The target is the bacterial phage gp6-like head-tail connector protein.

Target sequence: MGLLETVKKSLLIPLSENYADDELNNHILACKNLLITTGIKPEVANSHPIAHSLVVIYCKTFFGFKSDGSVKELPKSFEMLLNQLALSSGDSYVSE

Starting antibody Fv, with heavy (H:) and light (L:) chains each numbered sequentially: VH: QVQLQQSGPRLVRPSQTLSLTCAISGDSITSFGITWSWIRQSPSRGLEWLGRTLKVLRWRNEYAVSVKSRITVNPDTSRNQFTLQLNSVTPEDTALYYCARDNLARRVGAFDYWGQGTLVTVSS VL: QSALTQPASVSGSPGQSITISCTGTSSDIGFNNAVTWYQQHPDKAPKVLLYYVNLRPSGVSSRFSGSKSGNTASLTISGLQAEDQADYHCSSLADDGRIVFGGGTKLTVL

Predicted complex (target, then binder):
């Protein structure tokens, strides 16, 4: 199952519906960019199961075309999983 | 509300070290998902990102290739501030220096708060 | 040498539309959609106009819009007004996590 499909299922969006695909793909990319900026290697950000969980949490946090002014913050679980990903292997982290 | 206040000398001699400080109020230097950058601006080069520091598990620094051999960005959690040190300066380092904040969790690469700017002249 | 290429200057008359381009390599700008546009008036720090190619922060006029195709991002200002006279900068997140800027564009409103 692809990452977009996984995200859509977690949001209860039927896979046949494509109205959210552009927004969700942008959030997927934004989360991967966050991971890379914090030092996670690109291949890890693209394929590791913890990285996929981080993407799902990110999308669930920010999906919905909000500019309603409500404060949306990543949950503590996101930070904990990111730290776990960074610790799981020295090879997960860009050193230099 | 977040504010970045810069300080440091405005005149530096060639071959010496340029040192600037950015004090943060209204936010914490250790905030999750926040990066703290130095950016400079000159008429000939425009805006130029120099480097950043951030804390995930540990402090992580990233520097622009053009200055990587000469630059250090140091966080100071006790004073809620971060510094720029740029070694072995030449007149080409003359520029308006800014510190800036970027929130990775919302707007990767979009600097939403900037310091007031410090014009640093490198001259003998 | 800026990593992203912008025209050095652009001009337009009140009420017209203008477009400013921002082009780089696939590594510097083609990798993702993390493109930011800034407006900078004299003696002021840059201010975010658009992020993620075309999203506007609260308080930014809908006259500012953005697009990206391949390695080129564009800022369009419609209904040009005198206060739009400023410098405009693009930036992008490169594929290695560095931030890269364009050389800047001076907009003159005639």
């Amino acid at each position: 199952m692809g990452l977009l499909e996984t995200v859509k299922k977690s949001l209860l969006i039927p896979l046949s519906e494509n109205y959210a695909d552009d927004e969700l793909n942008n959030h997927i990319l934004a989360c991967k960019n966050l991971l890379i900026t914090t030092g996670i290697k690109p291949e890890v950000a693209n394929s590791h199961p913890i990285a996929h969980s981080l993407v799902v949490i990110y999308c669930k946090t920010f999906f919905g075309f909000k500019s309603d002014g409500s404060v949306k913050e990543l949950p503590k679980s996101f930070e904990m999983l990111l730290n776990q990903l960074a610790l799981s292997s020295g090879d997960s982290y860009v050193s230099e | 509300q977040v504010q970045l206040q810069q300080s440091g000398p405005r005149l530096v001699r060639p071959s010496q070290t340029l040192s600037l400080t950015c004090a943060i109020s209204g936010d914490s230097i250790t905030s999750f998902g926040i990066t703290w950058s130095w950016i400079r601006q000159s008429p000939s080069r425009g805006l130029e990102w120099l480097g950043r520091t951030l804390k995930v598990l540990r402090w992580r620094n990233e520097y622009a290739v053009s200055v990587k051999s000469r630059i250090t960005v140091n966080p100071d959690t006790s004073r809620n501030q971060f510094t720029l040190q740029l070694n072995s300066v030449t007149p080409e380092d003359t520029a308006l220096y800014y510190c800036a904040r970027d929130n990775l969790a919302r707007r990767v690469g979009a600097f939403d708060y900037w310091g007031q700017g410090t014009l640093v002249t490198v001259s003998s | 040498q800026s990593a992203l290429t912008q025209p050095a200057s652009v001009s337009g008359s009140p009420g017209q539309s203008i477009t400013i381009s921002c082009t780089g390599t696939s590594s510097d700008i083609g990798f993702n959609n993390a493109v930011t546009w800034y407006q900078q008036h004299p003696d002021k720090a840059p201010k975010v106009l658009l992020y993620y190619v075309n999203l506007r922060p609260s308080g930014v006029s809908s006259r500012f819009s953005g697009s990206k195709s391949g390695n080129t991002a564009s800022l369009t200002i419609s209904g040009l007004q005198a206060e739009d006279q400023a410098d405009y900068h693009c930036s992008s997140l490169a594929d290695d996590g560095r931030i890269v800027f364009g050389g800047g564009t001076k907009l003159t409103v005639l």

All structures and binding changes here are computed predictions, not measurements.

## Trial 1: H:F32Y

With H:F32Y present, the binder's hold on the target is predicted to loosen greatly compared with the starting design. In CDR-H1, H:Phe32 rests against Phe78, Glu79 and Leu82 on a target helix. The tyrosine variant yields no reliable bound structure. Tyrosine adds only a hydroxyl, so this largely nonpolar patch may lack either room or a hydrogen-bond partner for it.

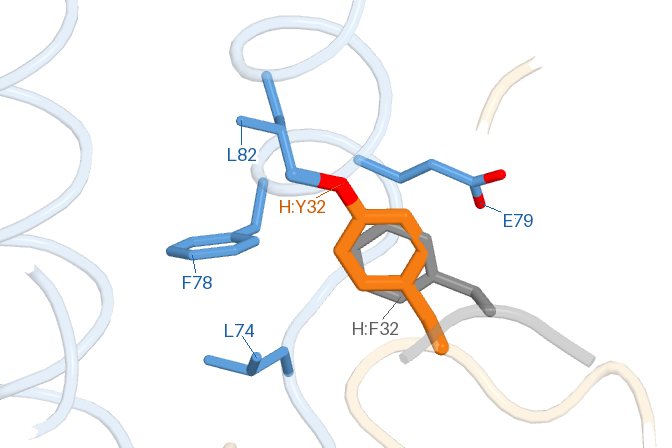
H:F32Y, with the old side chain in gray, the new one in orange, and target Leu74, Phe78, Glu79 and Leu82 in blue. Here and below, any dashes link polar atoms that lie close in one sampled model; the text follows the consensus of the predictions, so the two can differ.

## Trial 2: H:R58V

Predicted effect of H:R58V on target engagement: sharply reduced relative to the starting design. H:Arg58 in CDR-H2 lies against target Tyr93, whereas the valine variant cannot be placed with confidence. Arginine can lay its long chain and flat, charged tip along an aromatic ring, which a short, branched valine probably cannot imitate.

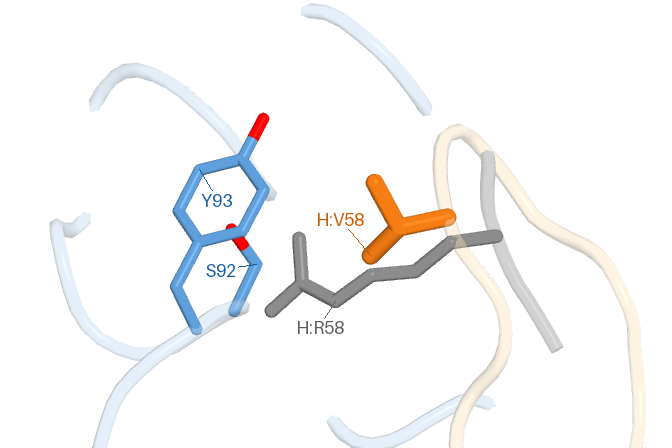
H:R58V beside target Ser92 and Tyr93.

## Trial 3: H:A105F

Computed affinity for H:A105F: no real departure from the starting design. In CDR-H3, H:Ala105 hydrogen-bonds through its backbone to target Tyr58 and touches target Leu74. Phenylalanine only grazes target Leu34 and Leu74, the binder shifts, and L:Asn32 loses contact with target Asn33. The ring appears to find no pocket to fill, and alanine stays.

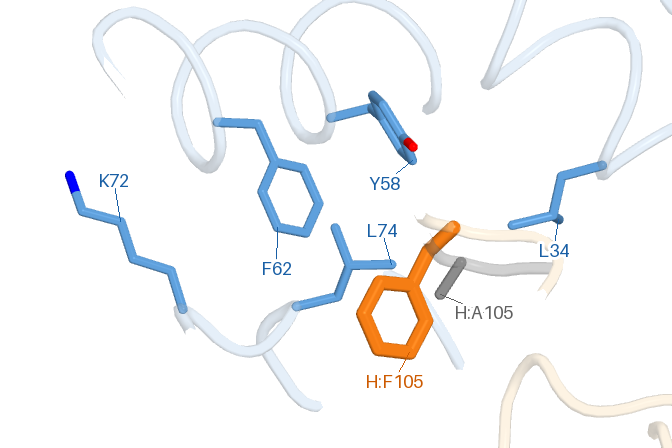
H:A105F with target Leu34, Tyr58, Phe62, Lys72 and Leu74.

## Trial 4: H:F32T

For binding to the target, H:F32T is predicted to be very harmful. The original ring spans target Phe78, Glu79 and Leu82, and with threonine no dependable complex emerges. A small polar side chain presumably cannot cover that surface. Together with the tyrosine result, this suggests a need for a large, fully nonpolar side chain.

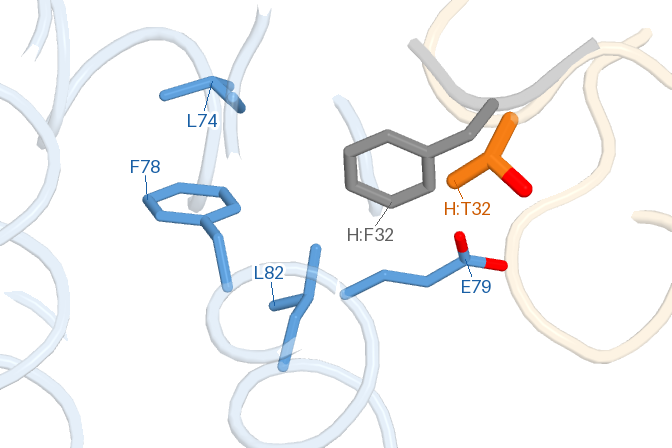
H:F32T laid onto the earlier design's pose, with target Leu74, Phe78, Glu79 and Leu82.

## Trial 5: H:R106N

The modelled affinity of the H:R106N variant comes out about even with the starting design. H:Arg106 in CDR-H3 hydrogen-bonds to the backbone of Lys72 in a target loop, while asparagine leans on target Phe62 instead. Either one contact compensates for the other or neither contributes much. The substitution is not kept.

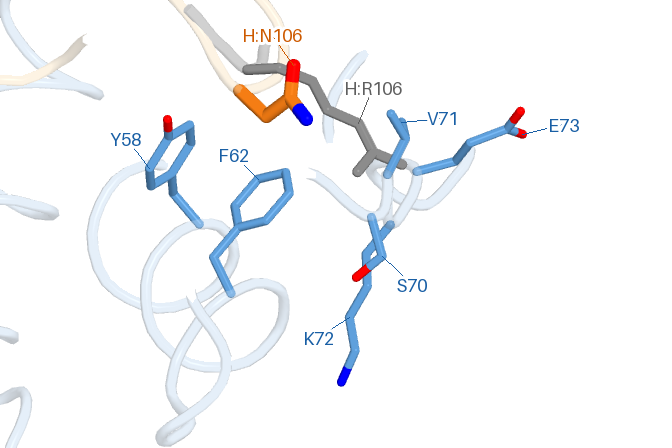
H:R106N near target Tyr58, Phe62 and Ser70 through Glu73.

## Trial 6: H:L104K

With H:L104K in place, the binder's grip is expected to weaken severely. H:Leu104 in CDR-H3 sits on the helical target residues Leu34 and Thr37, and the lysine variant has no trustworthy binding mode. The likely difficulty is burying a charged amine on a surface that suits a hydrocarbon side chain.

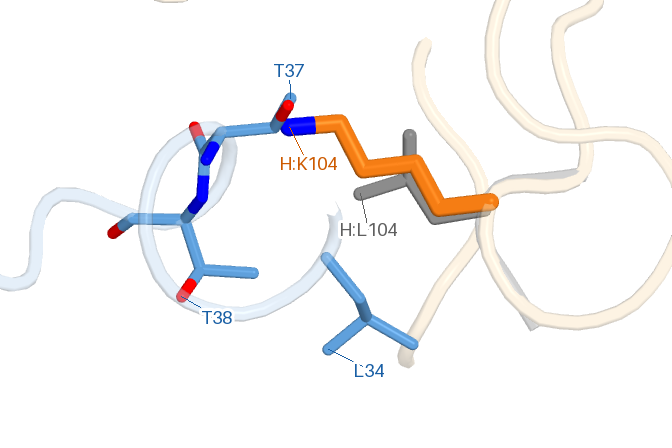
H:L104K laid onto the earlier design's pose, with target Leu34, Thr37 and Thr38.

## Trial 7: H:V56I

Modelled effect of H:V56I on target engagement: greatly reduced relative to the starting design. H:Val56 in CDR-H2 meets target Thr38, but with isoleucine the binder's placement becomes uncertain. Both residues are nonpolar and beta-branched, so a tight space with no allowance for one more carbon is a plausible cause.

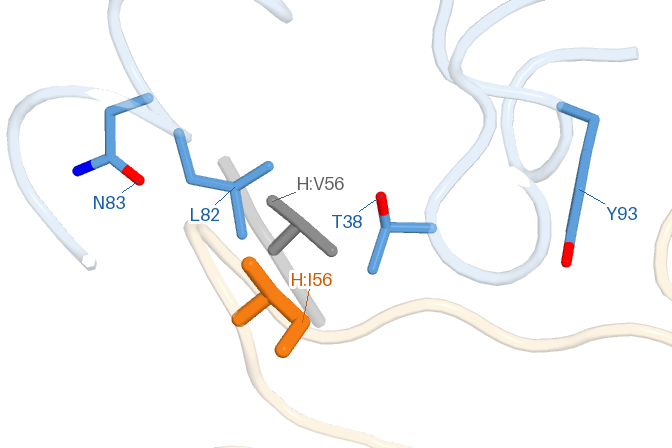
H:V56I among target Thr38, Leu82, Asn83 and Tyr93.

## Trial 8: L:N33G

Predicted affinity for L:N33G: essentially unchanged from the starting design. L:Asn33 in CDR-L1 touches target Leu29, while glycine makes no lasting contact. That interaction seems to be worth little in this design, but removing it brings no benefit, and asparagine is retained.

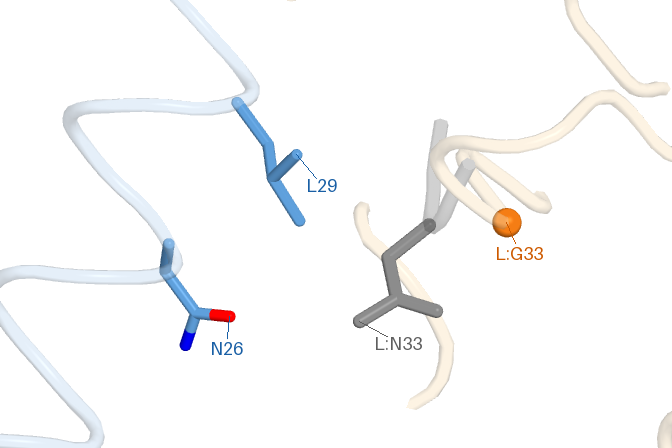
L:N33G with target Asn26 and Leu29.

## Trial 9: H:R58K

For computed binding, H:R58K is harmful. Where arginine contacts target Tyr93, lysine leaves the bound arrangement unresolved. The penalty is smaller than with valine, which suggests that length or positive charge helps, while arginine's flat guanidinium group supplies something more.

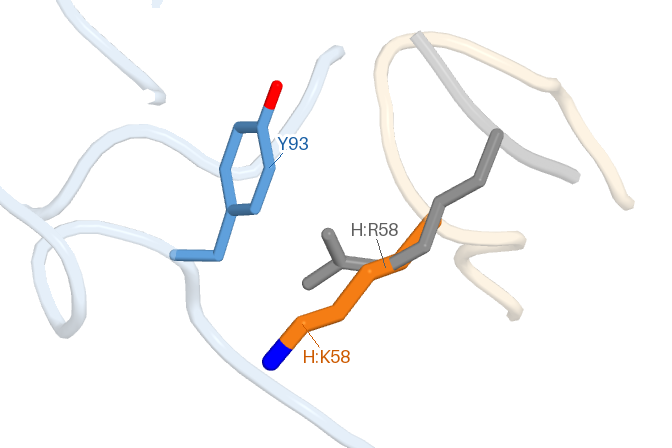
H:R58K next to target Tyr93.

## Trial 10: H:R60I

The predicted affinity of the H:R60I variant comes out far behind the starting design, which remains the best design so far. H:Arg60 in CDR-H2 lies over target Gly39 and hydrogen-bonds to the backbone of target Val94. The variant gives no convincing complex. Isoleucine's shorter side chain cannot donate that bond, which may account for the loss.

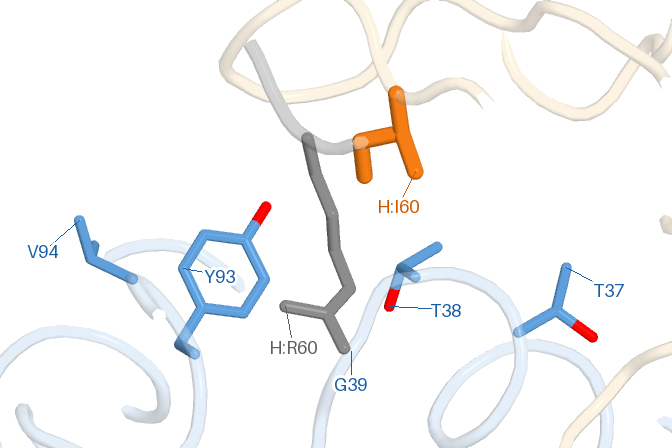
H:R60I with target Thr37, Thr38, Gly39, Tyr93 and Val94.

## Trial 11: H:L57G

Provided H:L57G is present, the binder's hold is predicted to tighten greatly. H:Leu57 in CDR-H2 rests on target Leu87. Glycine gives up that contact and forms a backbone hydrogen bond to target Asn83, while H:Arg60 comes away from target Gly39. Having no side chain and more backbone freedom, glycine probably lets the loop settle against the target helix. This variant becomes the best design so far.

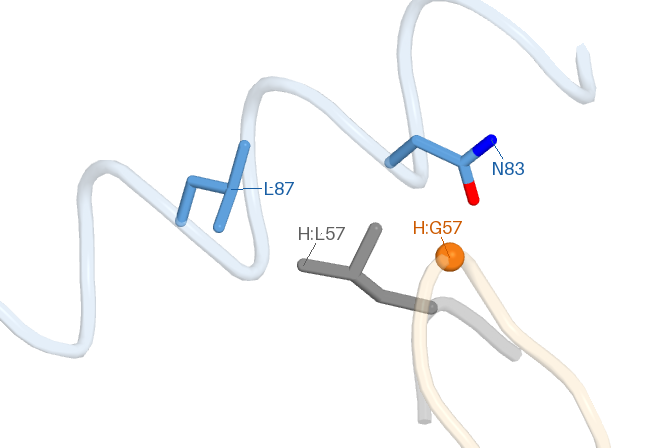
H:L57G beside target Asn83 and Leu87.

## Trial 12: L:L93R

Expected effect of L:L93R on target engagement: reduced relative to the best design so far. L:Leu93 in CDR-L3 contacts target Asn33. Arginine keeps that contact and also reaches target Thr37, forming a hydrogen bond with it.

Elsewhere, H:Val108 parts from target Leu34, L:Phe31 parts from target Ile36, and L:Asn32 loses a hydrogen bond to target Asn33. These losses appear to outweigh the local gain, and leucine stays.

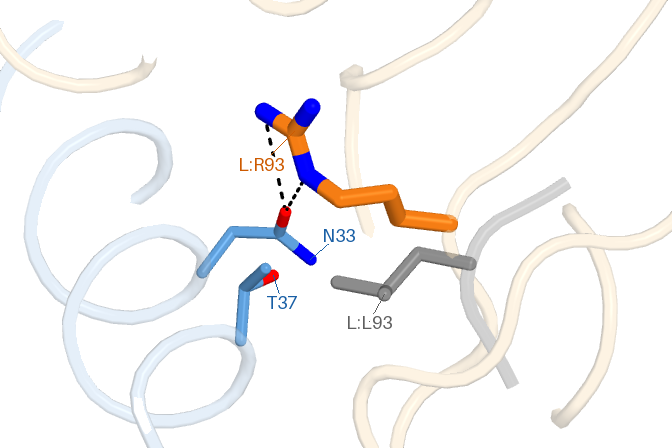
L:L93R with target Asn33 and Thr37.

## Trial 13: H:L104W

Modelled affinity for H:L104W: an improvement over the best design so far. Tryptophan keeps leucine's contacts with target Leu34 and Thr37 and extends to Thr38 and Leu82. Around it, H:Leu54 now meets target Thr37, H:Val56 meets target Asn83, and H:Arg106 meets target Phe62, although L:Asn32 loses its hydrogen bond to target Asn33.

Set beside the lysine result, this suggests a hydrophobic site that tryptophan fits better than leucine does, without showing which contacts, if any, produce the gain. H:L104W is carried forward with H:L57G.

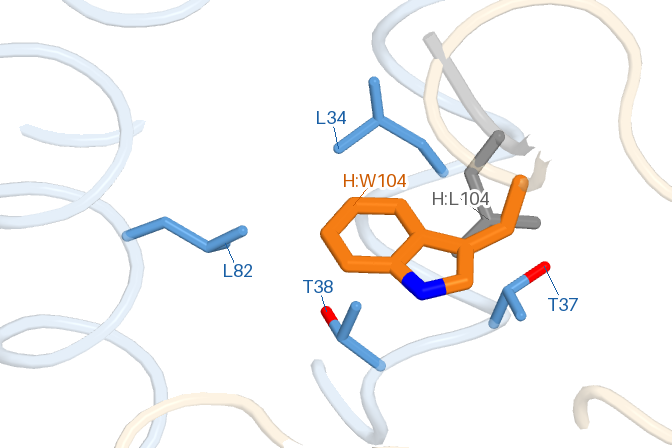
H:L104W against target Leu34, Thr37, Thr38 and Leu82.

## Trial 14: L:D96E

For binding to the target, L:D96E is computed to be very damaging. L:Asp96 in CDR-L3 only brushes target Ile36, yet the glutamate variant cannot be positioned reliably. The charge is the same and the side chain is just one carbon longer. The contacts do not explain so large an effect.

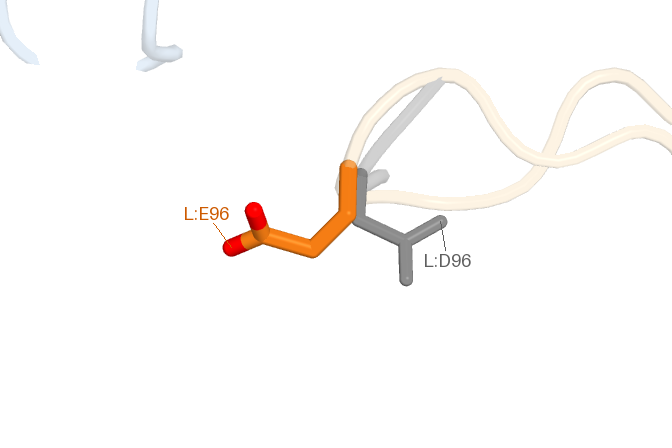
L:D96E laid onto the earlier design's pose, with no target residue near enough to draw.

## Trial 15: L:L93F

The expected affinity of the L:L93F variant falls far behind that of the best design so far. Leucine sits against target Asn33, while phenylalanine produces no credible bound structure. Both replacements tried here are larger than leucine, so space beside this target helix may be limited, especially for a rigid ring.

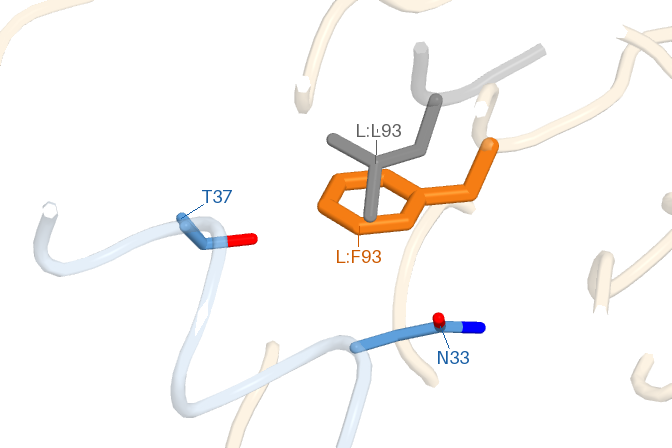
L:L93F near target Asn33 and Thr37.

## Trial 16: H:V56I

With H:V56I added to the design carrying H:L57G and H:L104W, the hold on the target is predicted to loosen sharply. H:Val56 now nestles among target Thr38, Leu82 and Asn83, and isoleucine again leaves the complex poorly defined. The same result in two backgrounds strengthens the inference that this site is sized for valine.

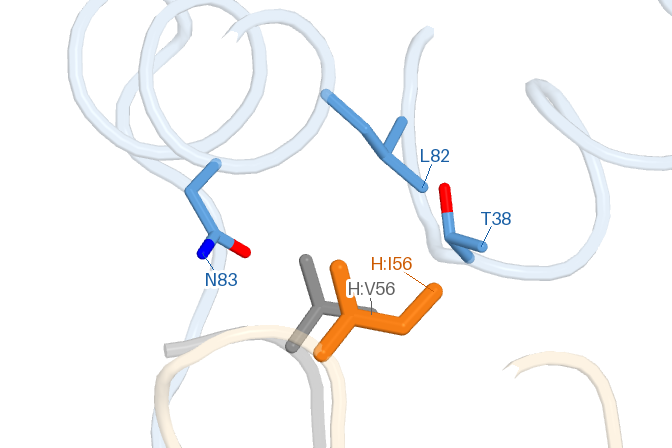
H:V56I with target Thr38, Leu82 and Asn83.

## Trial 17: L:L55K

Computed effect of L:L55K on target engagement: improved relative to the best design so far. L:Leu55 in CDR-L2 has no consistent target contact, and lysine only skims target Asn26. A charged side chain may suit this edge of the interface better than a greasy one, but the contacts offer little explanation. The substitution is kept.

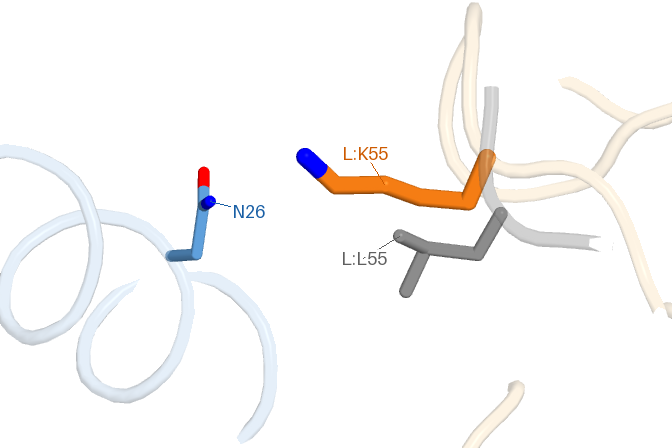
L:L55K beside target Asn26.

## Trial 18: H:W104I

Predicted affinity for H:W104I: no appreciable departure from the best design so far. Isoleucine keeps target Leu34 and Thr37 but does not reach Thr38 or Leu82. H:Leu54 also loses target Thr37, and H:Val56 loses target Thr38 and Asn83.

Tryptophan's wider reach therefore seems dispensable. Isoleucine touches the same residues as the original leucine, so finer differences in fit may matter in ways the contacts do not reveal. Tryptophan stays.

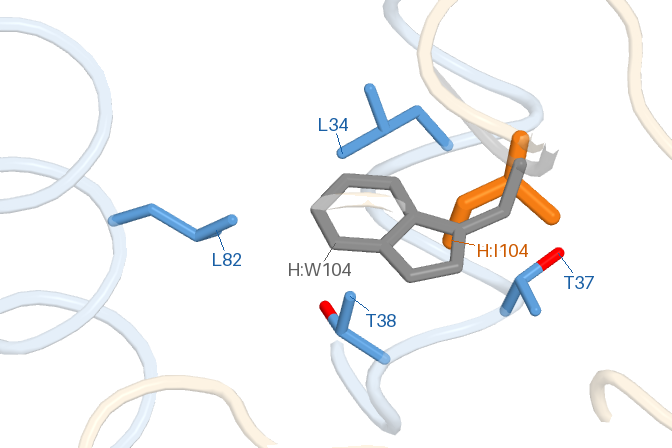
H:W104I with target Leu34, Thr37, Thr38 and Leu82.

## Final design

The best design overall is the variant from trial 17, carrying H:L57G, H:L104W and L:L55K. It is predicted to bind far better than the starting design, and its interface is modelled with confidence.

Final sequence: VH: QVQLQQSGPRLVRPSQTLSLTCAISGDSITSFGITWSWIRQSPSRGLEWLGRTLKVGRWRNEYAVSVKSRITVNPDTSRNQFTLQLNSVTPEDTALYYCARDNWARRVGAFDYWGQGTLVTVSS VL: QSALTQPASVSGSPGQSITISCTGTSSDIGFNNAVTWYQQHPDKAPKVLLYYVNKRPSGVSSRFSGSKSGNTASLTISGLQAEDQADYHCSSLADDGRIVFGGGTKLTVL

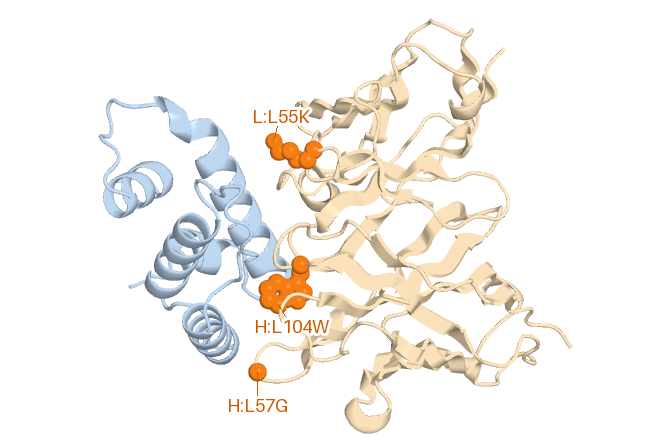
The whole final complex, with the target in pale blue, the binder in pale orange, and side chains that differ from the start as orange spheres.

## What the target wants from a binder

The predictions favor closely fitted, mostly nonpolar side chains on the target's helical surface. H:Phe32 covers target Phe78, Glu79 and Leu82, and neither tyrosine nor threonine can replace it. H:Val56 fits among target Thr38, Leu82 and Asn83, while L:Leu93 lies on target Asn33 and Ile36. At H:104, over target Leu34 and Thr37, tryptophan and isoleucine serve about equally well.

In CDR-H2, glycine is strongly favored over leucine at H:57. Arginine is preferred at H:58 and H:60, although both were tested only in the starting design. In the final model, H:Arg58 rests on target Leu87 and H:Arg60 is no longer among the main contacts. At the margins, the predictions favor lysine at L:55 and aspartate at L:96, for reasons the contacts leave unclear. H:Ala105, H:Arg106 and L:Asn33 each tolerate the one replacement tried, without gain.

The predictions argue against polar groups at H:32, lysine at H:104, and extra bulk at H:56 or L:93. They also caution against assuming that a conservative substitution is safe, or that a new hydrogen bond helps when other contacts are lost with it.